# Mutations in a minibinder against a Kribbella DUF4192 protein

The target was a DUF4192 family protein from Kribbella, or possibly one domain of it. Its site comprised a β-strand available for backbone pairing and nearby helices bearing hydrophobic and charged side chains.

Target sequence: MSFENLSATWADQPLTDPVLAADAVDLMVSLGDRRRGTLTVLICDPDARYLATVLVGLPESAAADLRRPQSQLQPPADAQPPSPAELCGAVLDPVIPAVHTAPGTGLILTLGRPGPAGLTDVDRQWAHAATTICEAAGIRLLGFYTATKDGVHRNDLSATAVAA

Starting binder, 63 residues: SSRTKKYFIYLDPNGKILFYAEIDEDGDVEFEAFDEDEFDDESEEAIEEFEEFLERFLRRRRR

In silico complex, binder last:
């Protein structure tokens, strides 16, 4: 587990460093959180130093969808899970007003999920949703990570902003 | 040093707070769980895992 690389004073250091941020995510998002399916919000102060964790369990329909093999992307006609945008929006809704009371606050979001070790198209959809919401709210998104049983990976946020 | 108070909040999928913790500058923990007698197995697992996290988190803040 990469969190074993964290120094005793890691919370005094800016999580703009993606290696440090990944190690912090590895600490905050347990293997159980990854197995169950969660979205975790790390709240960072204006200097990008860790301040707080909000961890949110995903509904079972979304967790089940994350376990499903990518080649079987057609859900049952009568049971569609909420989209990544809907789920990410629901999680961020109560966070956005709090962040606006402290200008310069930044967020690191993590999808804790079961399923394959490497980044997938589903992870990119979640990262795109988070980027879209944070940009619309004027909130700094410092990074979006995927945490699986095999480790923590940073999603490429520049690809989601290609239209700009 | 990590001399600021830290906060941890765990929510269910409906946005209900399951448990909350404050960890002060000295490593003292204030913990509160809500409606614990209604917790399902996953919520009980989450609390147990949070206790393991606290041990790791506090151990890294050497004195």
């Amino acid at each position: 587990m990469s969190f074993e690389n964290l120094s005793a004073t890691w919370a005094d250091q800016p999580l703009t460093d993606p290696v440090l941020a990944a190690d912090a995510v590895d600490l905050m998002v347990s293997l159980g959180d990854r197995r169950r399916g969660t979205l975790t919000v790390l709240i960072c102060d204006p200097d990008a130093r860790y301040l707080a964790t909000v961890l949110v369990g995903l509904p079972e329909s979304a967790a089940a969808d994350l376990r499903r093999p990518q080649s079987q992307l057609q859900p049952p006609a009568d049971a569609q899970p909420p989209s990544p945008a809907e789920l990410c929006g629901a999680v961020l809704d109560p966070v956005i007003p709090a962040v606006h009371t402290a200008p310069g606050t930044g967020l690191i979001l993590t999808l804790g999920r079961p399923g394959p070790a490497g980044l997938t198209d589903v992870d990119r959809q979640w990262a795109h949703a988070a980027t879209t919401i944070c940009e619309a709210a004027g909130i700094r998104l410092l990074g979006f990570y995927t945490a699986t049983k095999d480790g923590v990976h940073r999603n490429d946020l520049s690809a989601t902003a290609v239209a700009a | 040093s990590s001399r600021t108070k830290k906060y941890f909040i765990y929510l269910d999928p409906n946005g209900k707070i399951l448990f909350y913790a404050e960890i002060d500058e000295d490593g003292d923990v204030e913990f509160e769980a809500f409606d614990e007698d209604e917790f399902d197995d996953e919520s009980e697992e989450a609390i147990e895992e949070f206790e393991e996290f606290l041990e790791r988190f506090l151990r890294r803040r050497r004195r």

The binder's first strand paired with target residues Leu51 to Gly57, while its helix ran from target Arg36 past Met28 to Phe3. All structures and outcomes here were computed, and none was measured in a laboratory. Each trial was built on, and compared with, the best design so far, called the working design.

## I9T+E42P

Binder Ile9 formed backbone hydrogen bonds with target Thr53 and Leu55, and helical Glu42 rested against target Arg36. The mutations greatly impaired predicted binding and were dropped. No reliable binding arrangement emerged. Proline may have distorted the helix, or threonine may have removed useful hydrophobic bulk from the strand.

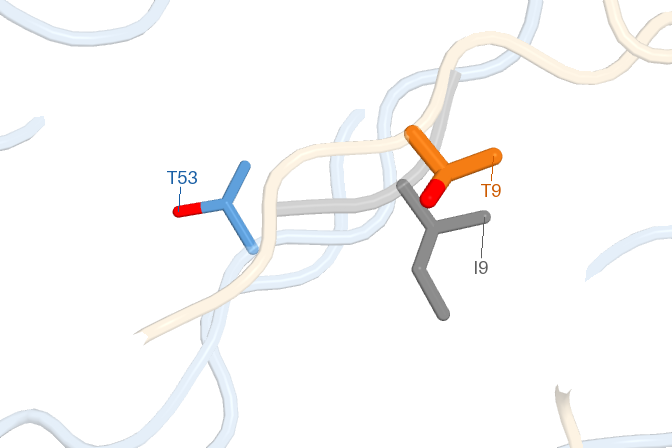
I9T beside target Thr53, with the old side chain gray, the new one orange and target residues blue. Throughout, dashed lines are the polar contacts of just the one model drawn; some don't hold up in repeat predictions, and the text doesn't count them.

## S1N+E45P

The backbone of binder Ser1 hydrogen-bonded to target Asp12, and helical Glu45 formed salt bridges with target Arg35 and Arg36. After these mutations, the binder was predicted to hold on far more loosely, and they were discarded. Asn1 made a backbone bond with target Ala11, while Pro45 only grazed target Arg36. Lost charge pairing and a proline-disturbed helix were plausible causes.

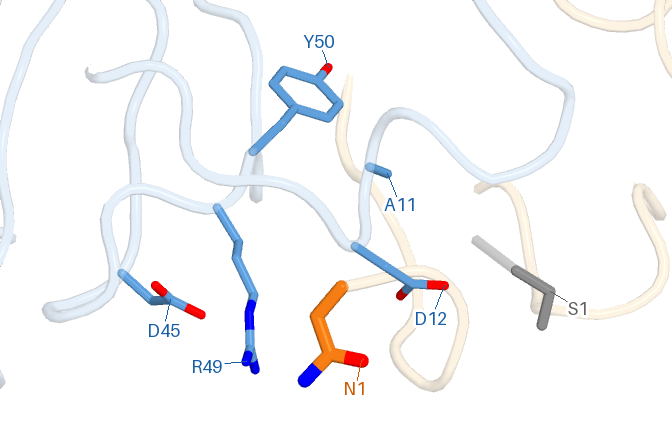
S1N near target Ala11 and Asp12, with the old binder laid onto the new pose.

## E49D+F57Y

In the binder helix, Glu49 hydrogen-bonded to target Ser30 and paired with Arg35 and Arg36, while Phe57 contacted target Trp10, Met28 and Tyr50. Under these mutations, predicted affinity moved upward, and both entered the working design. Asp49 kept the bridge to target Arg36, Tyr57 stayed against target Trp10 and Met28, and binder Ser2 gained a hydrogen bond to target Asp12. Both mutated positions lost partners, so the contacts did not readily explain the gain.

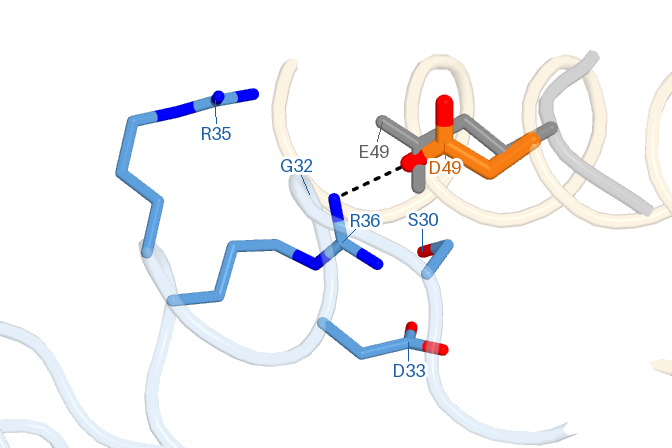
E49D with target Ser30, Asp33, Arg35 and Arg36.

## K6M+P13L

Binder Lys6, in the strand, lay against target Tyr50 and Leu51 and bonded to the former's backbone; Pro13, in the following loop, touched target Gly57 to Pro59. The prediction was a worse binder, which was not kept. Met6 contacted target Met28 and Tyr50, and Leu13 reached target Pro59, Leu87 and Ala90. This new packing may not have repaid the hydrogen bonds lost at binder positions 2 and 6.

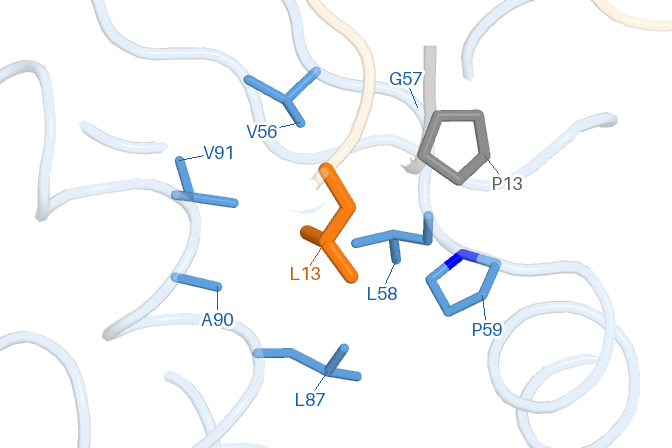
P13L with target Gly57, Pro59, Leu87 and Ala90.

## K6Y+I9E

Both mutations fell in the binder strand, where Lys6 met target Tyr50 and Leu51, and Ile9 paired with target Thr53 and Leu55. They severely impaired modelled binding and were rejected. The binder could no longer be placed with confidence. Burying a carboxylate along the paired strands could have been costly, although the bulky tyrosine might also have contributed.

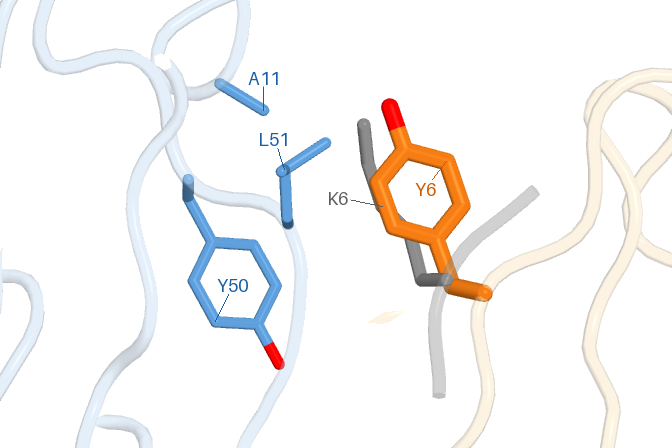
K6Y near target Ala11, Tyr50 and Leu51, with the variant laid onto the earlier design's pose.

## S2N+R60I

Binder Ser2, in the opening loop, hydrogen-bonded to target Asp12; Arg60, late in the helix, touched target Leu6 and bonded to its backbone. Afterward, the binder was predicted to hold on more tightly, and both mutations were carried forward. Asn2 made only glancing contacts, whereas Ile60 settled against target Leu6 and Leu27. Binder Arg59 and Arg63 gained polar bonds to target Glu4. Isoleucine plausibly suited this hydrophobic patch, but its effect was not isolated.

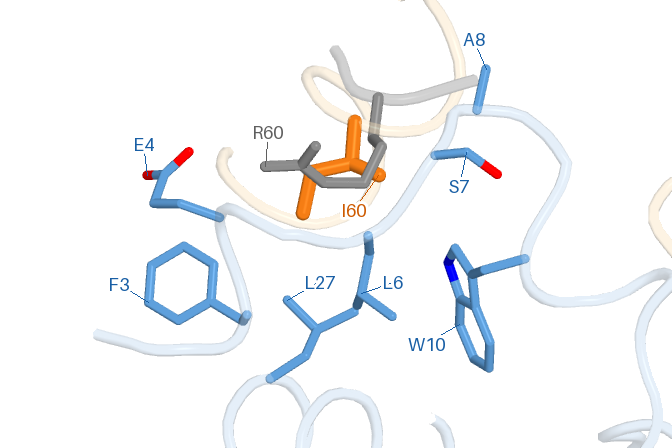
R60I with target Phe3, Glu4, Leu6 and Leu27.

## E42D

Glu42 in the binder helix leaned on target Arg36, close to the like charge of target Glu60. Under E42D, computed affinity barely moved, and the working design stood. Asp42 had the same neighbours, suggesting that the shorter acid preserved the balance of attraction and repulsion.

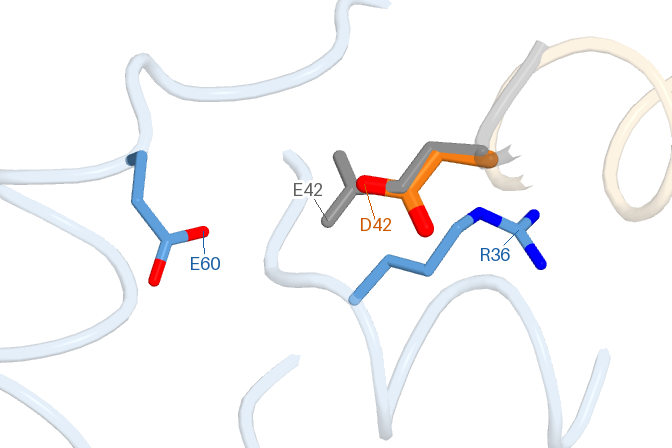
E42D with target Arg36 and Glu60.

## Y7Q+Y57K

Binder Tyr7 paired through its backbone with target Leu51 and Thr53, and helical Tyr57 lay against target Trp10 and Met28. The prediction was a far worse binder, so both tyrosines stayed. No dependable complex was obtained. Placing a charged lysine against hydrophobic residues was a likely cost, though it could not be separated from that of Y7Q.

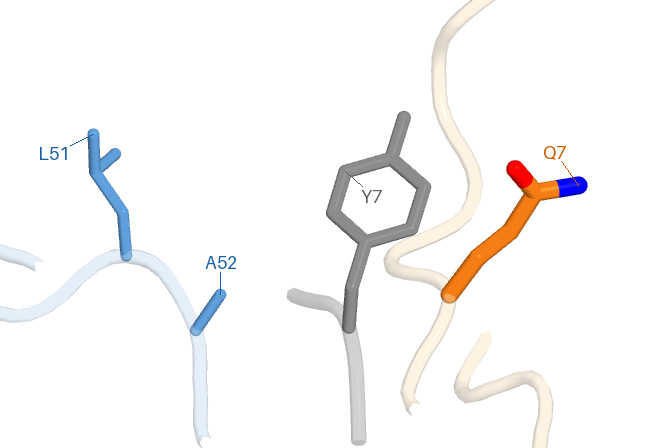
Y7Q near target Leu51 and Ala52, with the variant laid onto the earlier design's pose.

## R56E

Arg56 in the binder helix contacted target Phe3 and hydrogen-bonded to the backbone of target Leu27. R56E left predicted binding about the same and was not adopted. Glu56 still touched target Phe3, despite the nearby acidic Glu4. Packing therefore seemed to matter more here than charge.

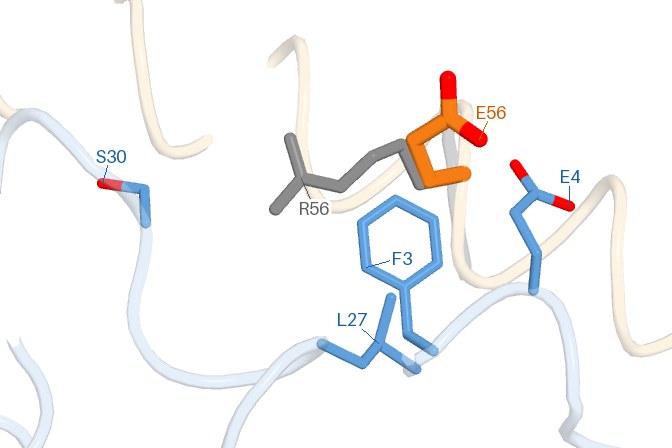
R56E with target Phe3, Glu4 and Leu27.

## R56V

Binder Arg56, with its contacts to target Phe3 and Leu27, was next changed to valine. The binder was expected to hold on about as tightly as the working design, which was retained. Val56 packed against both residues, so hydrophobic contact may have offset the lost hydrogen bond.

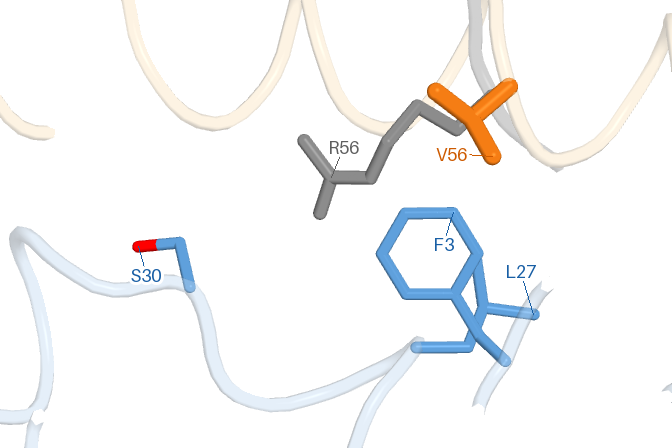
R56V with target Phe3, Leu27 and Ser30.

## F8L+D49L

Binder Phe8, in the strand, touched target Thr53; helical Asp49 touched target Ser30 and bridged to Arg36. Under these mutations, predicted affinity moved downward, and neither was kept. Leu8 still met target Thr53, while Leu49 lay against target Gly32 and Asp33 without the salt bridge. That polar surface probably suited an acid better, though removing the aromatic ring may also have mattered.

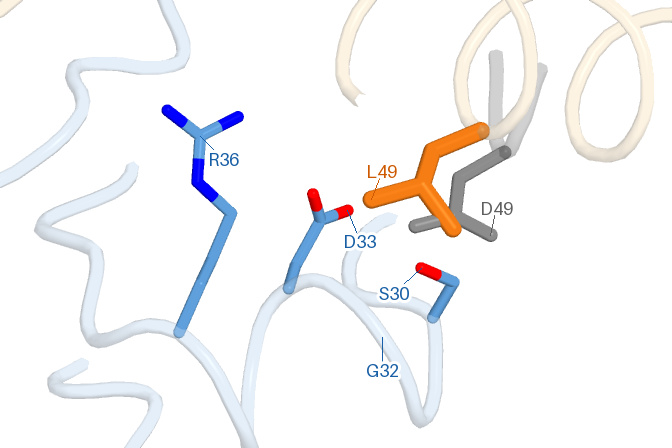
D49L with target Ser30, Gly32, Asp33 and Arg36.

## S1E+Y10F

Terminal binder Ser1 brushed target Asp12, while Tyr10, in the strand, contacted target Leu55 and hydrogen-bonded to Arg36. The pair sharply impaired computed binding and was set aside. Glu1 found no stable partner, and Phe10 kept only the packing. The missing hydroxyl or repulsion between Glu1 and target Asp12 could have contributed, but these small contact changes hardly explained so large a loss.

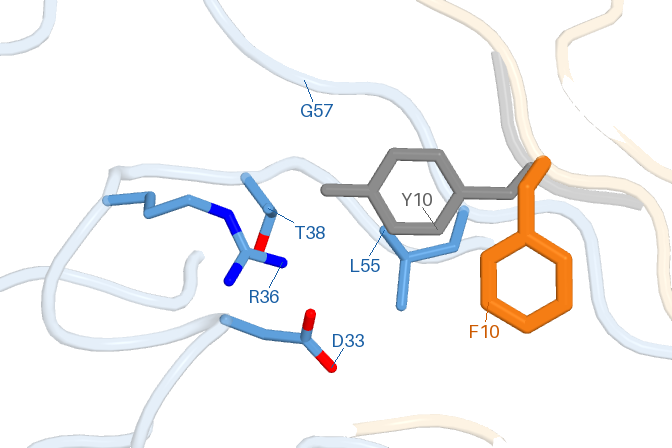
Y10F with target Arg36, Thr38 and Leu55.

## K6G+R63D

Lys6 in the binder strand rested on target Tyr50 and Leu51. Terminal Arg63 bridged to target Glu4, bonded to the Glu4 and Leu6 backbones, and touched Ala8. After these mutations, the modelled hold was far looser, and the working design stood. Gly6 and Asp63 scarcely reached the target, and binder Arg59 lost its bridge to target Glu4. Glycine may have loosened the strand, while aspartate probably repelled that glutamate.

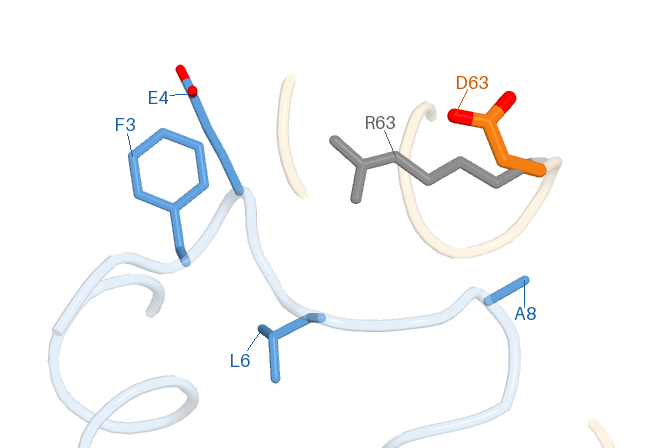
R63D with target Glu4, Leu6 and Ala8.

## N2F

Asn2 in the binder's opening loop skimmed target Ala8, Ala11 and Asp12. Under N2F, predicted affinity stayed roughly level, and asparagine was retained. Phe2 touched the same residues just as lightly, suggesting that the ring found no pocket to fill.

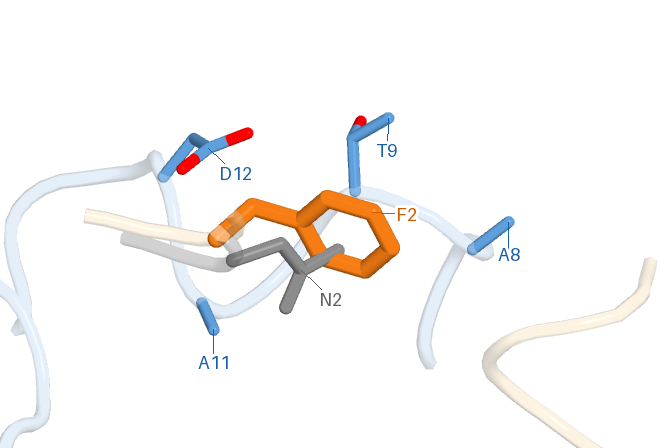
N2F with target Ala8, Ala11 and Asp12.

## F53L

Phe53, midway along the binder helix, packed against target Leu27 and Met28. F53L gave a better predicted binder, which became the working design. Leu53 kept only the contact with target Met28, but binder Phe50 now reached target Leu55 and binder Arg56 packed against target Leu27. The smaller side chain may have let the helix settle more favorably, even though other contacts disappeared, including the bond from binder Tyr10 to target Arg36.

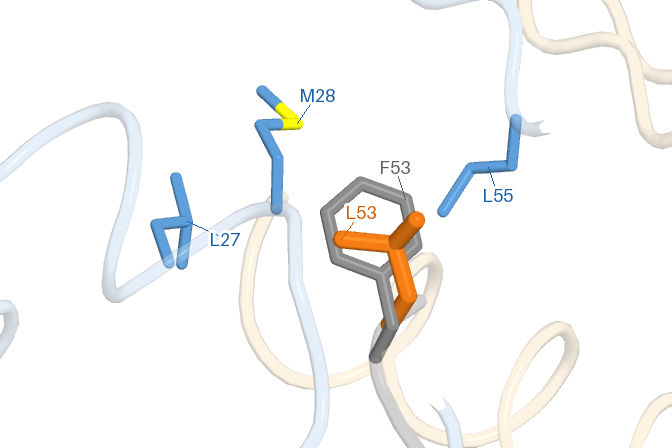
F53L with target Leu27, Met28 and Leu55.

## Y7P

Tyr7 in the binder strand formed backbone hydrogen bonds with target Leu51 and Thr53. Y7P did not appreciably move predicted binding and was not adopted. Pro7, lacking an amide hydrogen, lost the bond to target Leu51 but kept that to Thr53 and packed against Ala52. Added contacts from binder Phe8 and Tyr57 may have helped compensate.

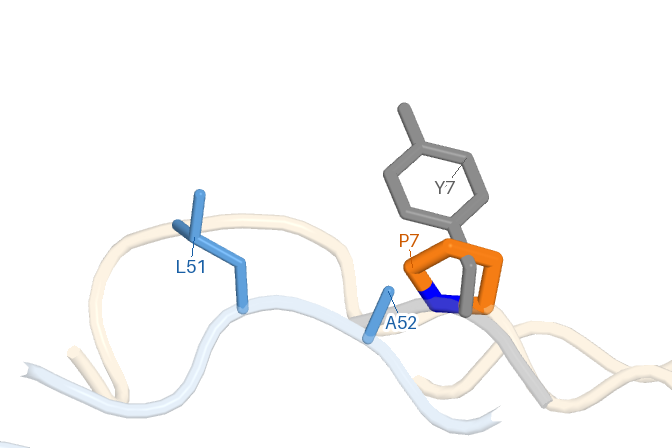
Y7P with target Leu51 and Ala52.

## The final design and what the target favored

The best design carried S2N+E49D+F53L+F57Y+R60I. It was predicted to bind far better than the starting binder, with a confidently modelled interface.

Final sequence: SNRTKKYFIYLDPNGKILFYAEIDEDGDVEFEAFDEDEFDDESEEAIEDFEELLERYLRIRRR

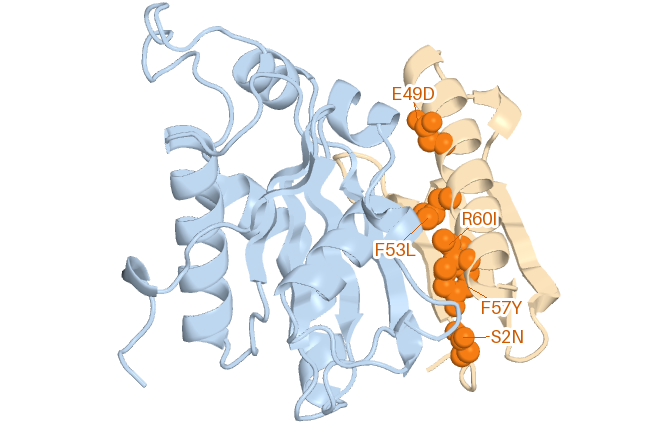
The final complex, with the target pale blue, the binder pale orange and side chains that differ from the start as orange spheres.

The predictions favored a binder strand whose positions 7, 9 and 11 paired with the target backbone from Leu51 to Gly57, with hydrophobic Ile9 and Leu11 covering target Val54. Along the binder helix, they favored acids at 45 and 49 facing target Arg36, followed by hydrophobic or aromatic side chains: Leu53 on target Met28, Tyr57 on target Trp10, and Ile60 on target Phe3 and Leu6. Basic binder residues at 59 and 63 complemented target Glu4.

Single mutations indicated tolerance at binder positions 2, 7, 42 and 56, at least for the residues tried alone. The predictions disfavored designs with proline at helix positions 42 or 45, polar residues at 9, lysine at 57, leucine at 49, an acid at either terminus, or a replacement for Lys6. Each of these warnings came from paired mutations, so individual blame remained uncertain.